# A minibinder against a YecA family protein

The binder covers a mostly helical surface of a YecA family protein from Gammaproteobacteria. Many of the side chains there are acidic, and among them lies a patch of nonpolar residues, next to a loop that carries a phenylalanine. The binder, a minibinder of 87 residues, meets this surface with its third and fourth helices.

Target sequence: MSAQNSLSFANVQAALGGENFQGHASEIHGLLTGIISSGFPFEDAGYLPIINDFFNNGEGLGKPLKDLIKTMYGEIWQAVLDDNFSFQLLVPDDDEAIVERGNALGLWVQGFNLGFGLQQTKNTKLSEEVDEIIKDFADIANLSNELDEDEDTEQAYYEILEYVRISALLCFAELGAKPDLTEPTNTLH

Starting binder sequence: MKIEDVEKLIEMLSEIIKIEDREEIEKEGDKLIEIAEEAADNPNFERLVDAVENYFDFYKKSGDKEYLKRALKLIKRFLRVMEIRNS

Predicted structure:
Amino acid sequence: MSAQNSLSFANVQAALGGENFQGHASEIHGLLTGIISSGFPFEDAGYLPIINDFFNNGEGLGKPLKDLIKTMYGEIWQAVLDDNFSFQLLVPDDDEAIVERGNALGLWVQGFNLGFGLQQTKNTKLSEEVDEIIKDFADIANLSNELDEDEDTEQAYYEILEYVRISALLCFAELGAKPDLTEPTNTLH
Amino acid sequence: MKIEDVEKLIEMLSEIIKIEDREEIEKEGDKLIEIAEEAADNPNFERLVDAVENYFDFYKKSGDKEYLKRALKLIKRFLRVMEIRNS
């Protein structure tokens, strides 16, 4: 079974729990996406120490966690490069409580802004639209803790989710590294 | 869905936002969604169309044109992604 096509929030969260890893799957996915969207090279393994530092206190990732993070990283790259725009946020599925989905969405955008920010230099100039996206994600992170359970909250959640998805795709489109796909050694696994 | 399809939706929605009559906005919105659904040729474009339809539903409930402006922003951002990829 290919983990690249079957990674779900539940599967990732369970795997993290099985390793006593305290990171939230949505925040990790957001962080990796932010790193990727801001110009990080595909071949660079530097995302692993970043995850270790932020979520594991620098204590070292065991092989199962390292393999999981590598799989997530590769799947994000595959998705953001996909011509059919298949990228999706890693969040709890539709039958989970809205409070849990809202919390996960907030953690996702918080992680994204953190990962994106790691690649920024003082000389990096962001387009007006990307600059707006980073601000919007910060606002979304702050609002996710105030969700009420009602019909309008469900609908609003999906609106914000799609907004975030397309905004992350724009960041990647403007700033992401573009692997040379004409060479076999640069293809995604 | 082609860049031309997305550009048409943007043009239509830009004109819809100028309408003052709520019932007319709703009728024109239904036409926009029908055109968008016919143009959406995979699940990821269908998801975009569903999001736009949800913004129209919020407008129908509230009468607040800000929801239509948010829909317009979303579609324009998607067009920009498509344009960058094709350049």
């Amino acid at each position: 079974m290919s983990a690249q096509n079957s990674l779900s929030f539940a599967n990732v969260q369970a795997a993290l729990g099985g390793e006593n890893f305290q990171g939230h799957a949505s925040e990790i996915h957001g962080l990796l996406t932010g790193i990727i969207s801001s110009g990080f090279p595909f071949e660079d393994a530097g995302y692993l120490p970043i995850i270790n530092d932020f979520f594991n206190n620098g204590e070292g990732l065991g092989k199962p966690l390292k393999d999981l993070i590598k799989t997530m990283y590769g799947e994000i790259w595959q998705a953001v490069l996909d011509d059919n725009f298949s990228f999706q946020l890693l969040v709890p599925d539709d039958d989970e409580a809205i409070v849990e989905r809202g919390n996960a969405l907030g953690l996702w955008v918080q992680g994204f802004n953190l990962g994106f920010g790691l690649q920024q230099t003082k000389n990096t100039k962001l387009s007006e639209e990307v600059d707006e996206i980073i601000k919007d994600f910060a606002d979304i992170a702050n609002l996710s803790n105030e969700l009420d359970e009602d019909e309008d909250t469900e609908q609003a959640y999906y609106e914000i989710l799609e907004y975030v998805r397309i905004s992350a795709l724009l960041c990647f489109a403007e700033l992401g590294a573009k692997p040379d796909l004409t060479e076999p050694t640069n293809t995604l696994h | 869905m082609k860049i031309e399809d997305v550009e048409k939706l943007i043009e239509m929605l830009s004109e819809i936002i100028k309408i003052e009559d709520r019932e007319e906005i709703e009728k024109e919105g239904d036409k926009l969604i029908e055109i968008a659904e016919e143009a959406a040729d995979n699940p990821n474009f269908e998801r975009l169309v569903d999001a736009v339809e949800n913004y129209f539903d919020f407008y129908k409930k509230s009468g607040d044109k800000e929801y239509l402006k948010r829909a317009l922003k979303l579609i324009k951002r998607f067009l920009r992604v498509m344009e960058i990829r094709n350049s």

All structures and binding effects described here are computed, and none is measured. Each design makes one swap in the parent sequence, meaning the best binder found up to that point.

## 1. R80I

Per the model, R80I probably lowers affinity for the target. On binder helix 4, R80 rests against target L170. Isoleucine keeps that contact and also touches target E129, while binder F45 and F78 lose contact with target F85. The swap removes a positive charge near target E129 and E174, which may account for part of the loss. R80 stays.

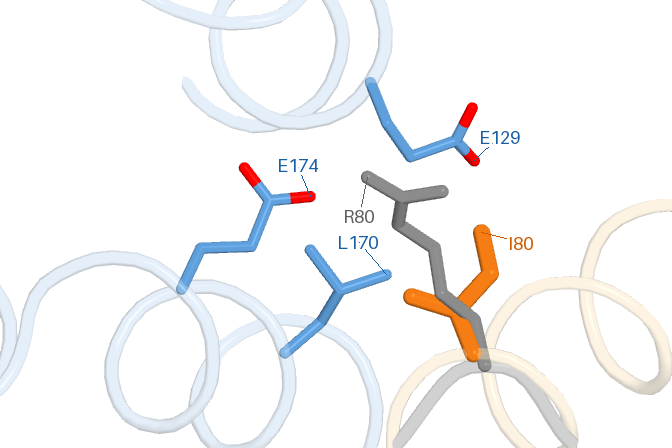
R80I beside target E129, L170 and E174, with the old side chain in gray, the new one in orange and target residues in blue. The close-ups each come from a single predicted structure, whose polar contacts are dashed; the description keeps to bonds found in a majority of the models.

## 2. L74I

Model output for L74I: essentially unaltered binding to the target. Leucine and isoleucine at this helix 4 position both lie against target E162, Y163 and I166, and binder N44 gains a hydrogen bond to target Q88. The site seems to tolerate different branching in a nonpolar side chain of the same size. The swap is not carried forward.

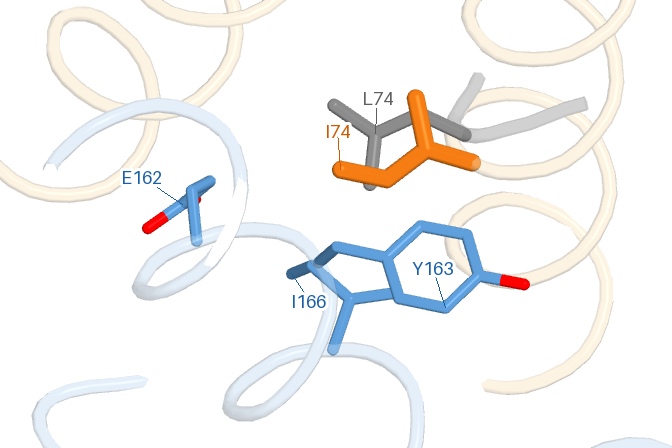
L74I with target E162, Y163 and I166.

## 3. V81W

The V81W form of the binder is predicted to grip the target far less tightly. V81, on helix 4, sits among target F85, L169 and L170. Tryptophan reaches the same residues, but nearby contacts rearrange: binder N44 trades its hydrogen bond to the backbone of target N84 for one to target R165, and binder F45 leaves target F85. The large ring probably crowds a space that valine already fills. V81 stays.

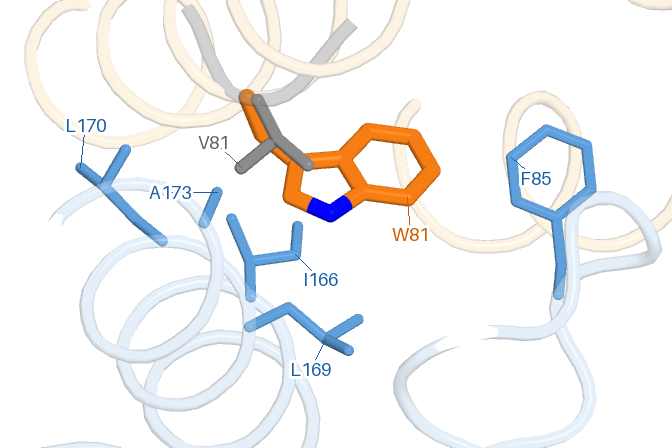
V81W among target F85, I166, L169, L170 and A173.

## 4. V81M

The V81M variant's affinity for the target is estimated to be lower than that of the parent sequence. Methionine holds on to target F85 and L169 but misses L170, and binder N44 and F45 change contacts as they do with tryptophan. Both results suggest that the position needs a compact side chain, with flexible methionine the less disruptive replacement. The swap is dropped.

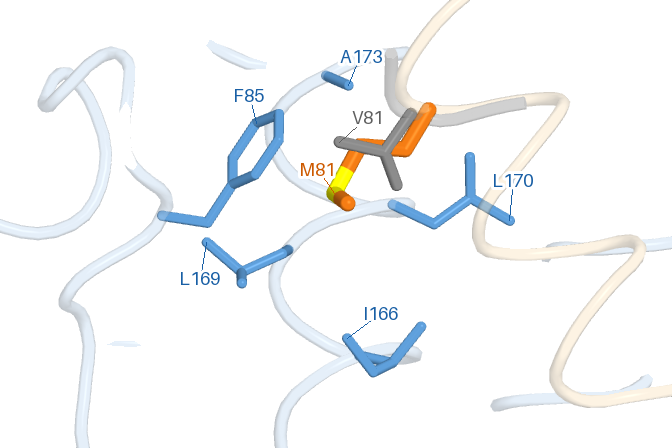
V81M among target F85, I166, L169, L170 and A173.

## 5. I84G

Looking at I84G, the computed binding verdict is unfavorable. Near the end of binder helix 4, I84 covers target A173, whereas glycine makes no lasting contact with the target. The lost nonpolar contact is the simplest explanation, though glycine may also loosen the helix end. I84 stays.

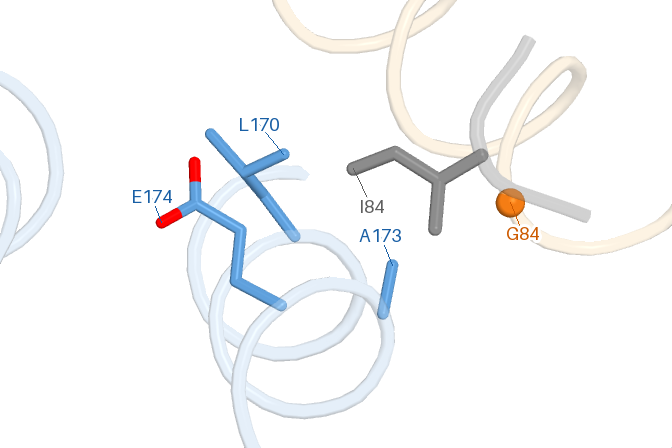
I84G near target L170, A173 and E174.

## 6. M82A

Per the model, M82A probably weakens binding. M82, on binder helix 4, leans on F85 in the target's loop, and alanine only grazes that ring. Binder F45 also loses contact with it, although binder N44 gains a hydrogen bond to its backbone. The shorter side chain likely leaves the phenylalanine less well buried, and the parent sequence keeps M82.

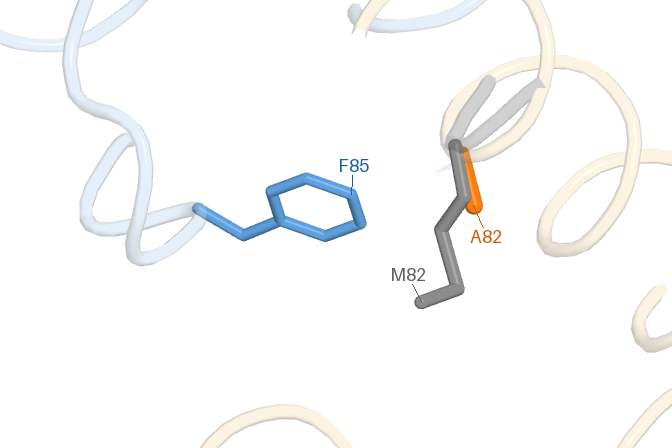
M82A beside target F85.

## 7. R80Y

Model output for R80Y: greatly impaired binding to the target. Tyrosine preserves the arginine's contact with target L170 and adds a hydrogen bond to target E174, so the contacts alone do not explain the drop. Like isoleucine, however, tyrosine is neutral, which suggests that a positive charge matters in this acidic neighborhood. The swap is dropped.

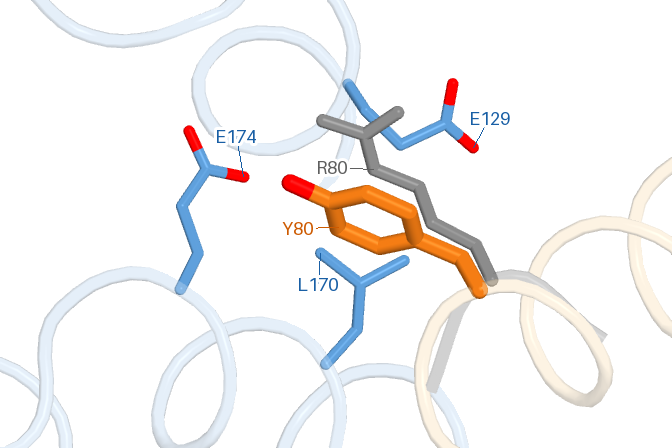
R80Y with target E129, L170 and E174.

## 8. D50G

The D50G form of the binder is expected to grip the target more tightly. Neither aspartate nor glycine at this helix 3 position has a persistent target contact. Elsewhere, binder R85 gains a salt bridge to target D83 and a hydrogen bond to the backbone of target L81, while binder L74 loses target E162. The benefit appears indirect, perhaps from removing a negative charge from a binder that faces an acidic surface. D50G enters the parent sequence.

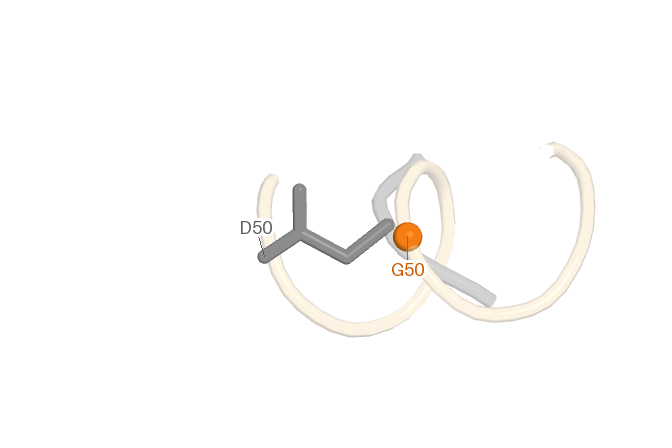
D50G, with no target residue close enough to be drawn.

## 9. N42K

The N42K variant's affinity is estimated to be far below that of the parent sequence. In this binder loop, asparagine and lysine alike only brush target N84. Binder N44 loses contact with target S86 and binder F45 with target F85, while binder R77 leaves target I166 and gains a salt bridge to target D136. The lysine's own contacts do not explain so large a loss, but it may disturb the loop leading into helix 3. N42 stays.

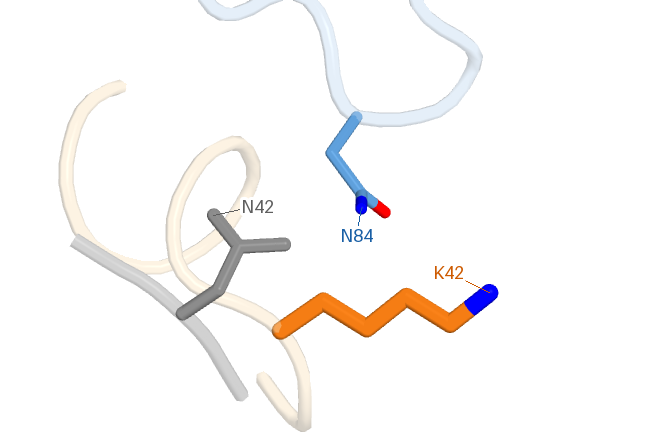
N42K beside target N84.

## 10. F78I

For F78I, the predicted binding verdict is unfavorable. Both side chains reach from binder helix 4 to target F85 and I166. With isoleucine, some contacts appear elsewhere, but binder R77 no longer packs against target I166 and S167, and binder V81 loses target L169. Isoleucine branches close to the backbone, a shape that may seat the helix less well here. The swap is not kept.

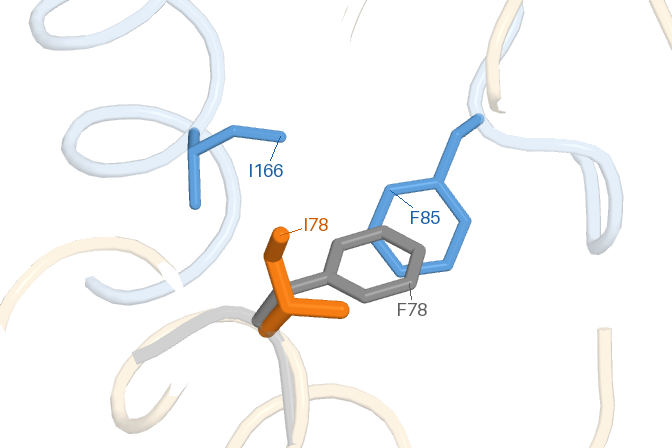
F78I with target F85 and I166.

## 11. L74K

Per the model, L74K probably lowers affinity sharply. In the parent sequence, L74 lies against target Y163 and I166. The lysine variant cannot be placed reliably on the target, so its contacts are unknown. A plausible cause is the cost of burying a polar, charged group against these largely nonpolar side chains. L74 stays.

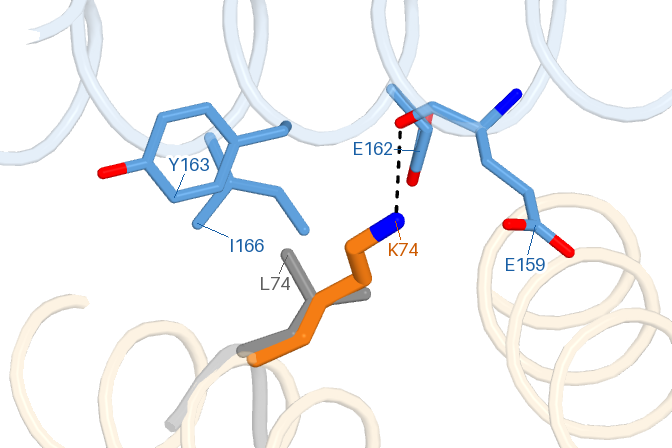
L74K with target E159, E162, Y163 and I166.

## 12. R85W

Model output for R85W: much weaker binding to the target. From the end of binder helix 4, R85 donates hydrogen bonds to the backbone of target L81 and D82, pairs with target D83 and rests on target F85. Tryptophan touches target L81, F85, F172 and K178 but makes none of those polar bonds. The added packing apparently cannot replace arginine's hold on the loop, and the swap is dropped.

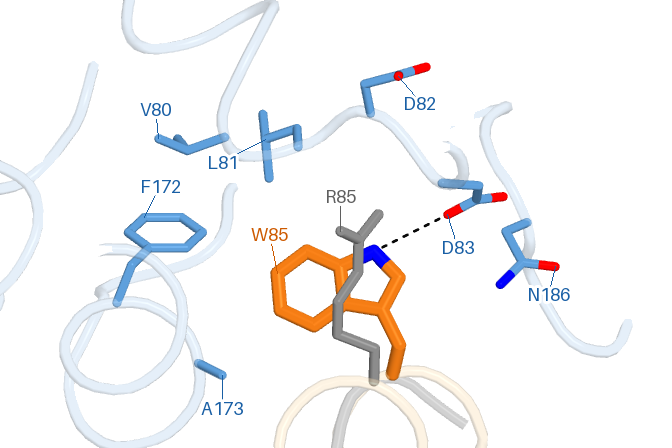
R85W with target residues including V80, L81, D82, D83 and F172.

## 13. F78L

The F78L form of the binder is modelled as gripping the target more tightly. Leucine keeps the phenylalanine's contacts with target F85 and I166. On binder helix 3, L48 now reaches target I166, and A51 and F58 reach target E159, although binder R77 and R85 give up some contacts. A smaller side chain may let helix 3 settle closer. Isoleucine is the same size and fares worse, so shape probably matters too. F78L joins D50G in the parent sequence.

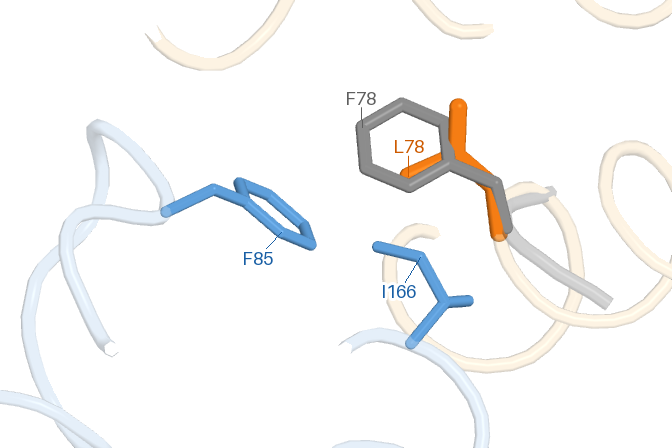
F78L with target F85 and I166.

## 14. Y55L

The Y55L variant's affinity for the target is estimated to be higher than that of the parent sequence. Tyrosine and leucine at this helix 3 position both touch target E159. With leucine, binder R70 forms a salt bridge to that glutamate, while binder F58 loses contact with it and binder R80 loses a salt bridge to target E174. Removing the bulky ring may give R70 room to reach its partner. Y55L is carried forward.

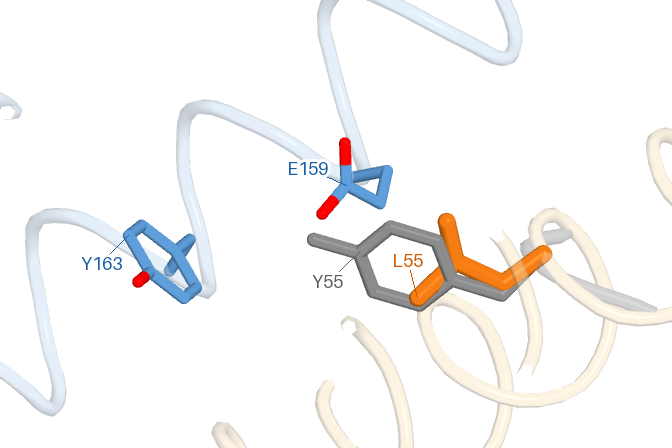
Y55L beside target E159 and Y163.

## 15. L48R

Looking at L48R, the computed verdict on binding is strongly unfavorable. L48, on binder helix 3, lies against target I166. Arginine touches target F85 and I166 but brings its charge close to target R165, and binder L78 loses its contact with I166. Charge repulsion and disturbed nonpolar packing probably both contribute. L48 stays.

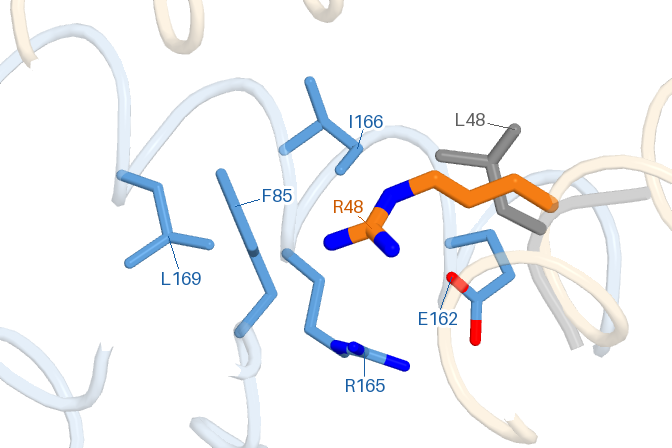
L48R among target F85, E162, R165, I166 and L169.

## 16. L74H

Per the model, L74H probably causes a large drop in affinity. Histidine keeps the leucine's contact with target Y163 and adds target E162, but it loses target I166. Binder R47 also picks up target Y158. Taken with the isoleucine and lysine designs, this suggests that the position needs an aliphatic side chain and tolerates polar ones poorly. The swap is dropped.

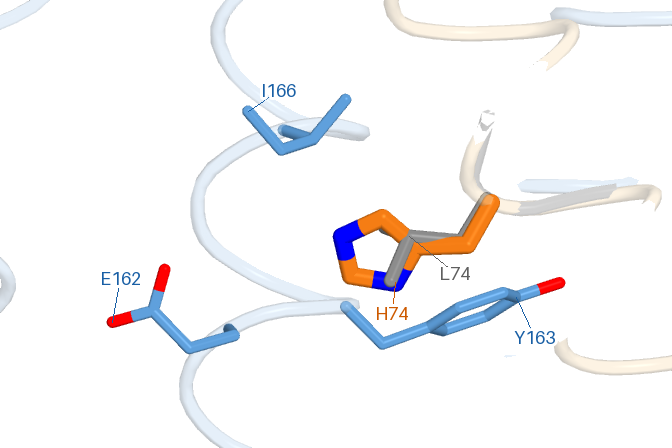
L74H with target E162, Y163 and I166.

## 17. F45W

Model output for F45W: impaired binding to the target. Early in binder helix 3, phenylalanine and tryptophan both lie against target F85, and no other contact changes. The contacts therefore leave the loss unexplained, though the larger ring may fit less comfortably. F45 stays.

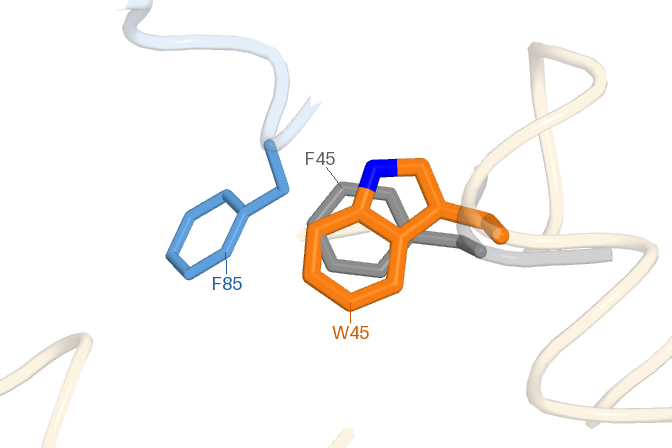
F45W beside target F85.

## The best design

Design 14, which carries D50G, Y55L and F78L, is the best overall. It is predicted to bind far better than the starting binder, and its interface is modelled with confidence.

Final binder sequence: MKIEDVEKLIEMLSEIIKIEDREEIEKEGDKLIEIAEEAADNPNFERLVGAVENLFDFYKKSGDKEYLKRALKLIKRLLRVMEIRNS

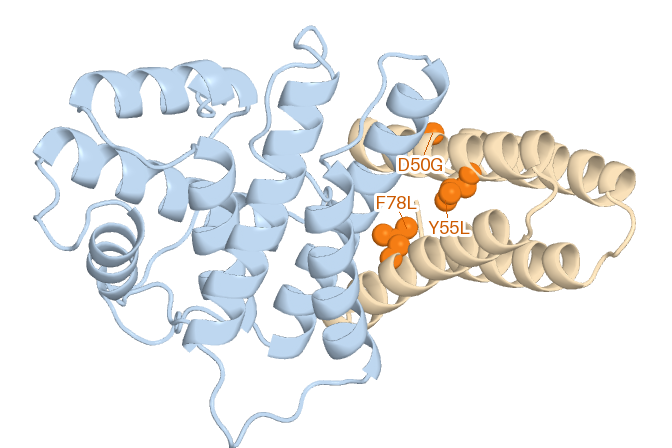
The final complex, with the target in pale blue, the binder in pale orange and the D50G, Y55L and F78L sites as orange spheres.

## What this target wants from a binder

The predictions favor a closely fitted nonpolar center over target F85, Y163, I166, L169 and L170. On the binder, that means leucine at 48 and 78, leucine or isoleucine at 74, and a compact valine at 81. Binder F45 and M82 help cover target F85, and binder I84 extends the packing to target A173.

Around this center, the predictions favor basic side chains facing the target's acidic groups. In the final model, binder K61 pairs with target D152, binder R70 with target E159, binder K73 with target E132, and binder R77 with target E132 and D136, though no swap tests these positions directly. Arginine is preferred at binder position 80 and at 85, where it bonds to the target's backbone. On helix 3, leucine does better than tyrosine at 55, and glycine better than aspartate at 50.

The predictions argue against extra bulk at binder positions 45 and 81, trimming 82 or 84, isoleucine at 78, and trading arginine at 80 or 85 for a hydrophobic or aromatic residue. Despite the acidic surface, they also disfavor lysine at loop position 42, lysine or histidine at 74, and arginine at 48, where the target presents its own R165.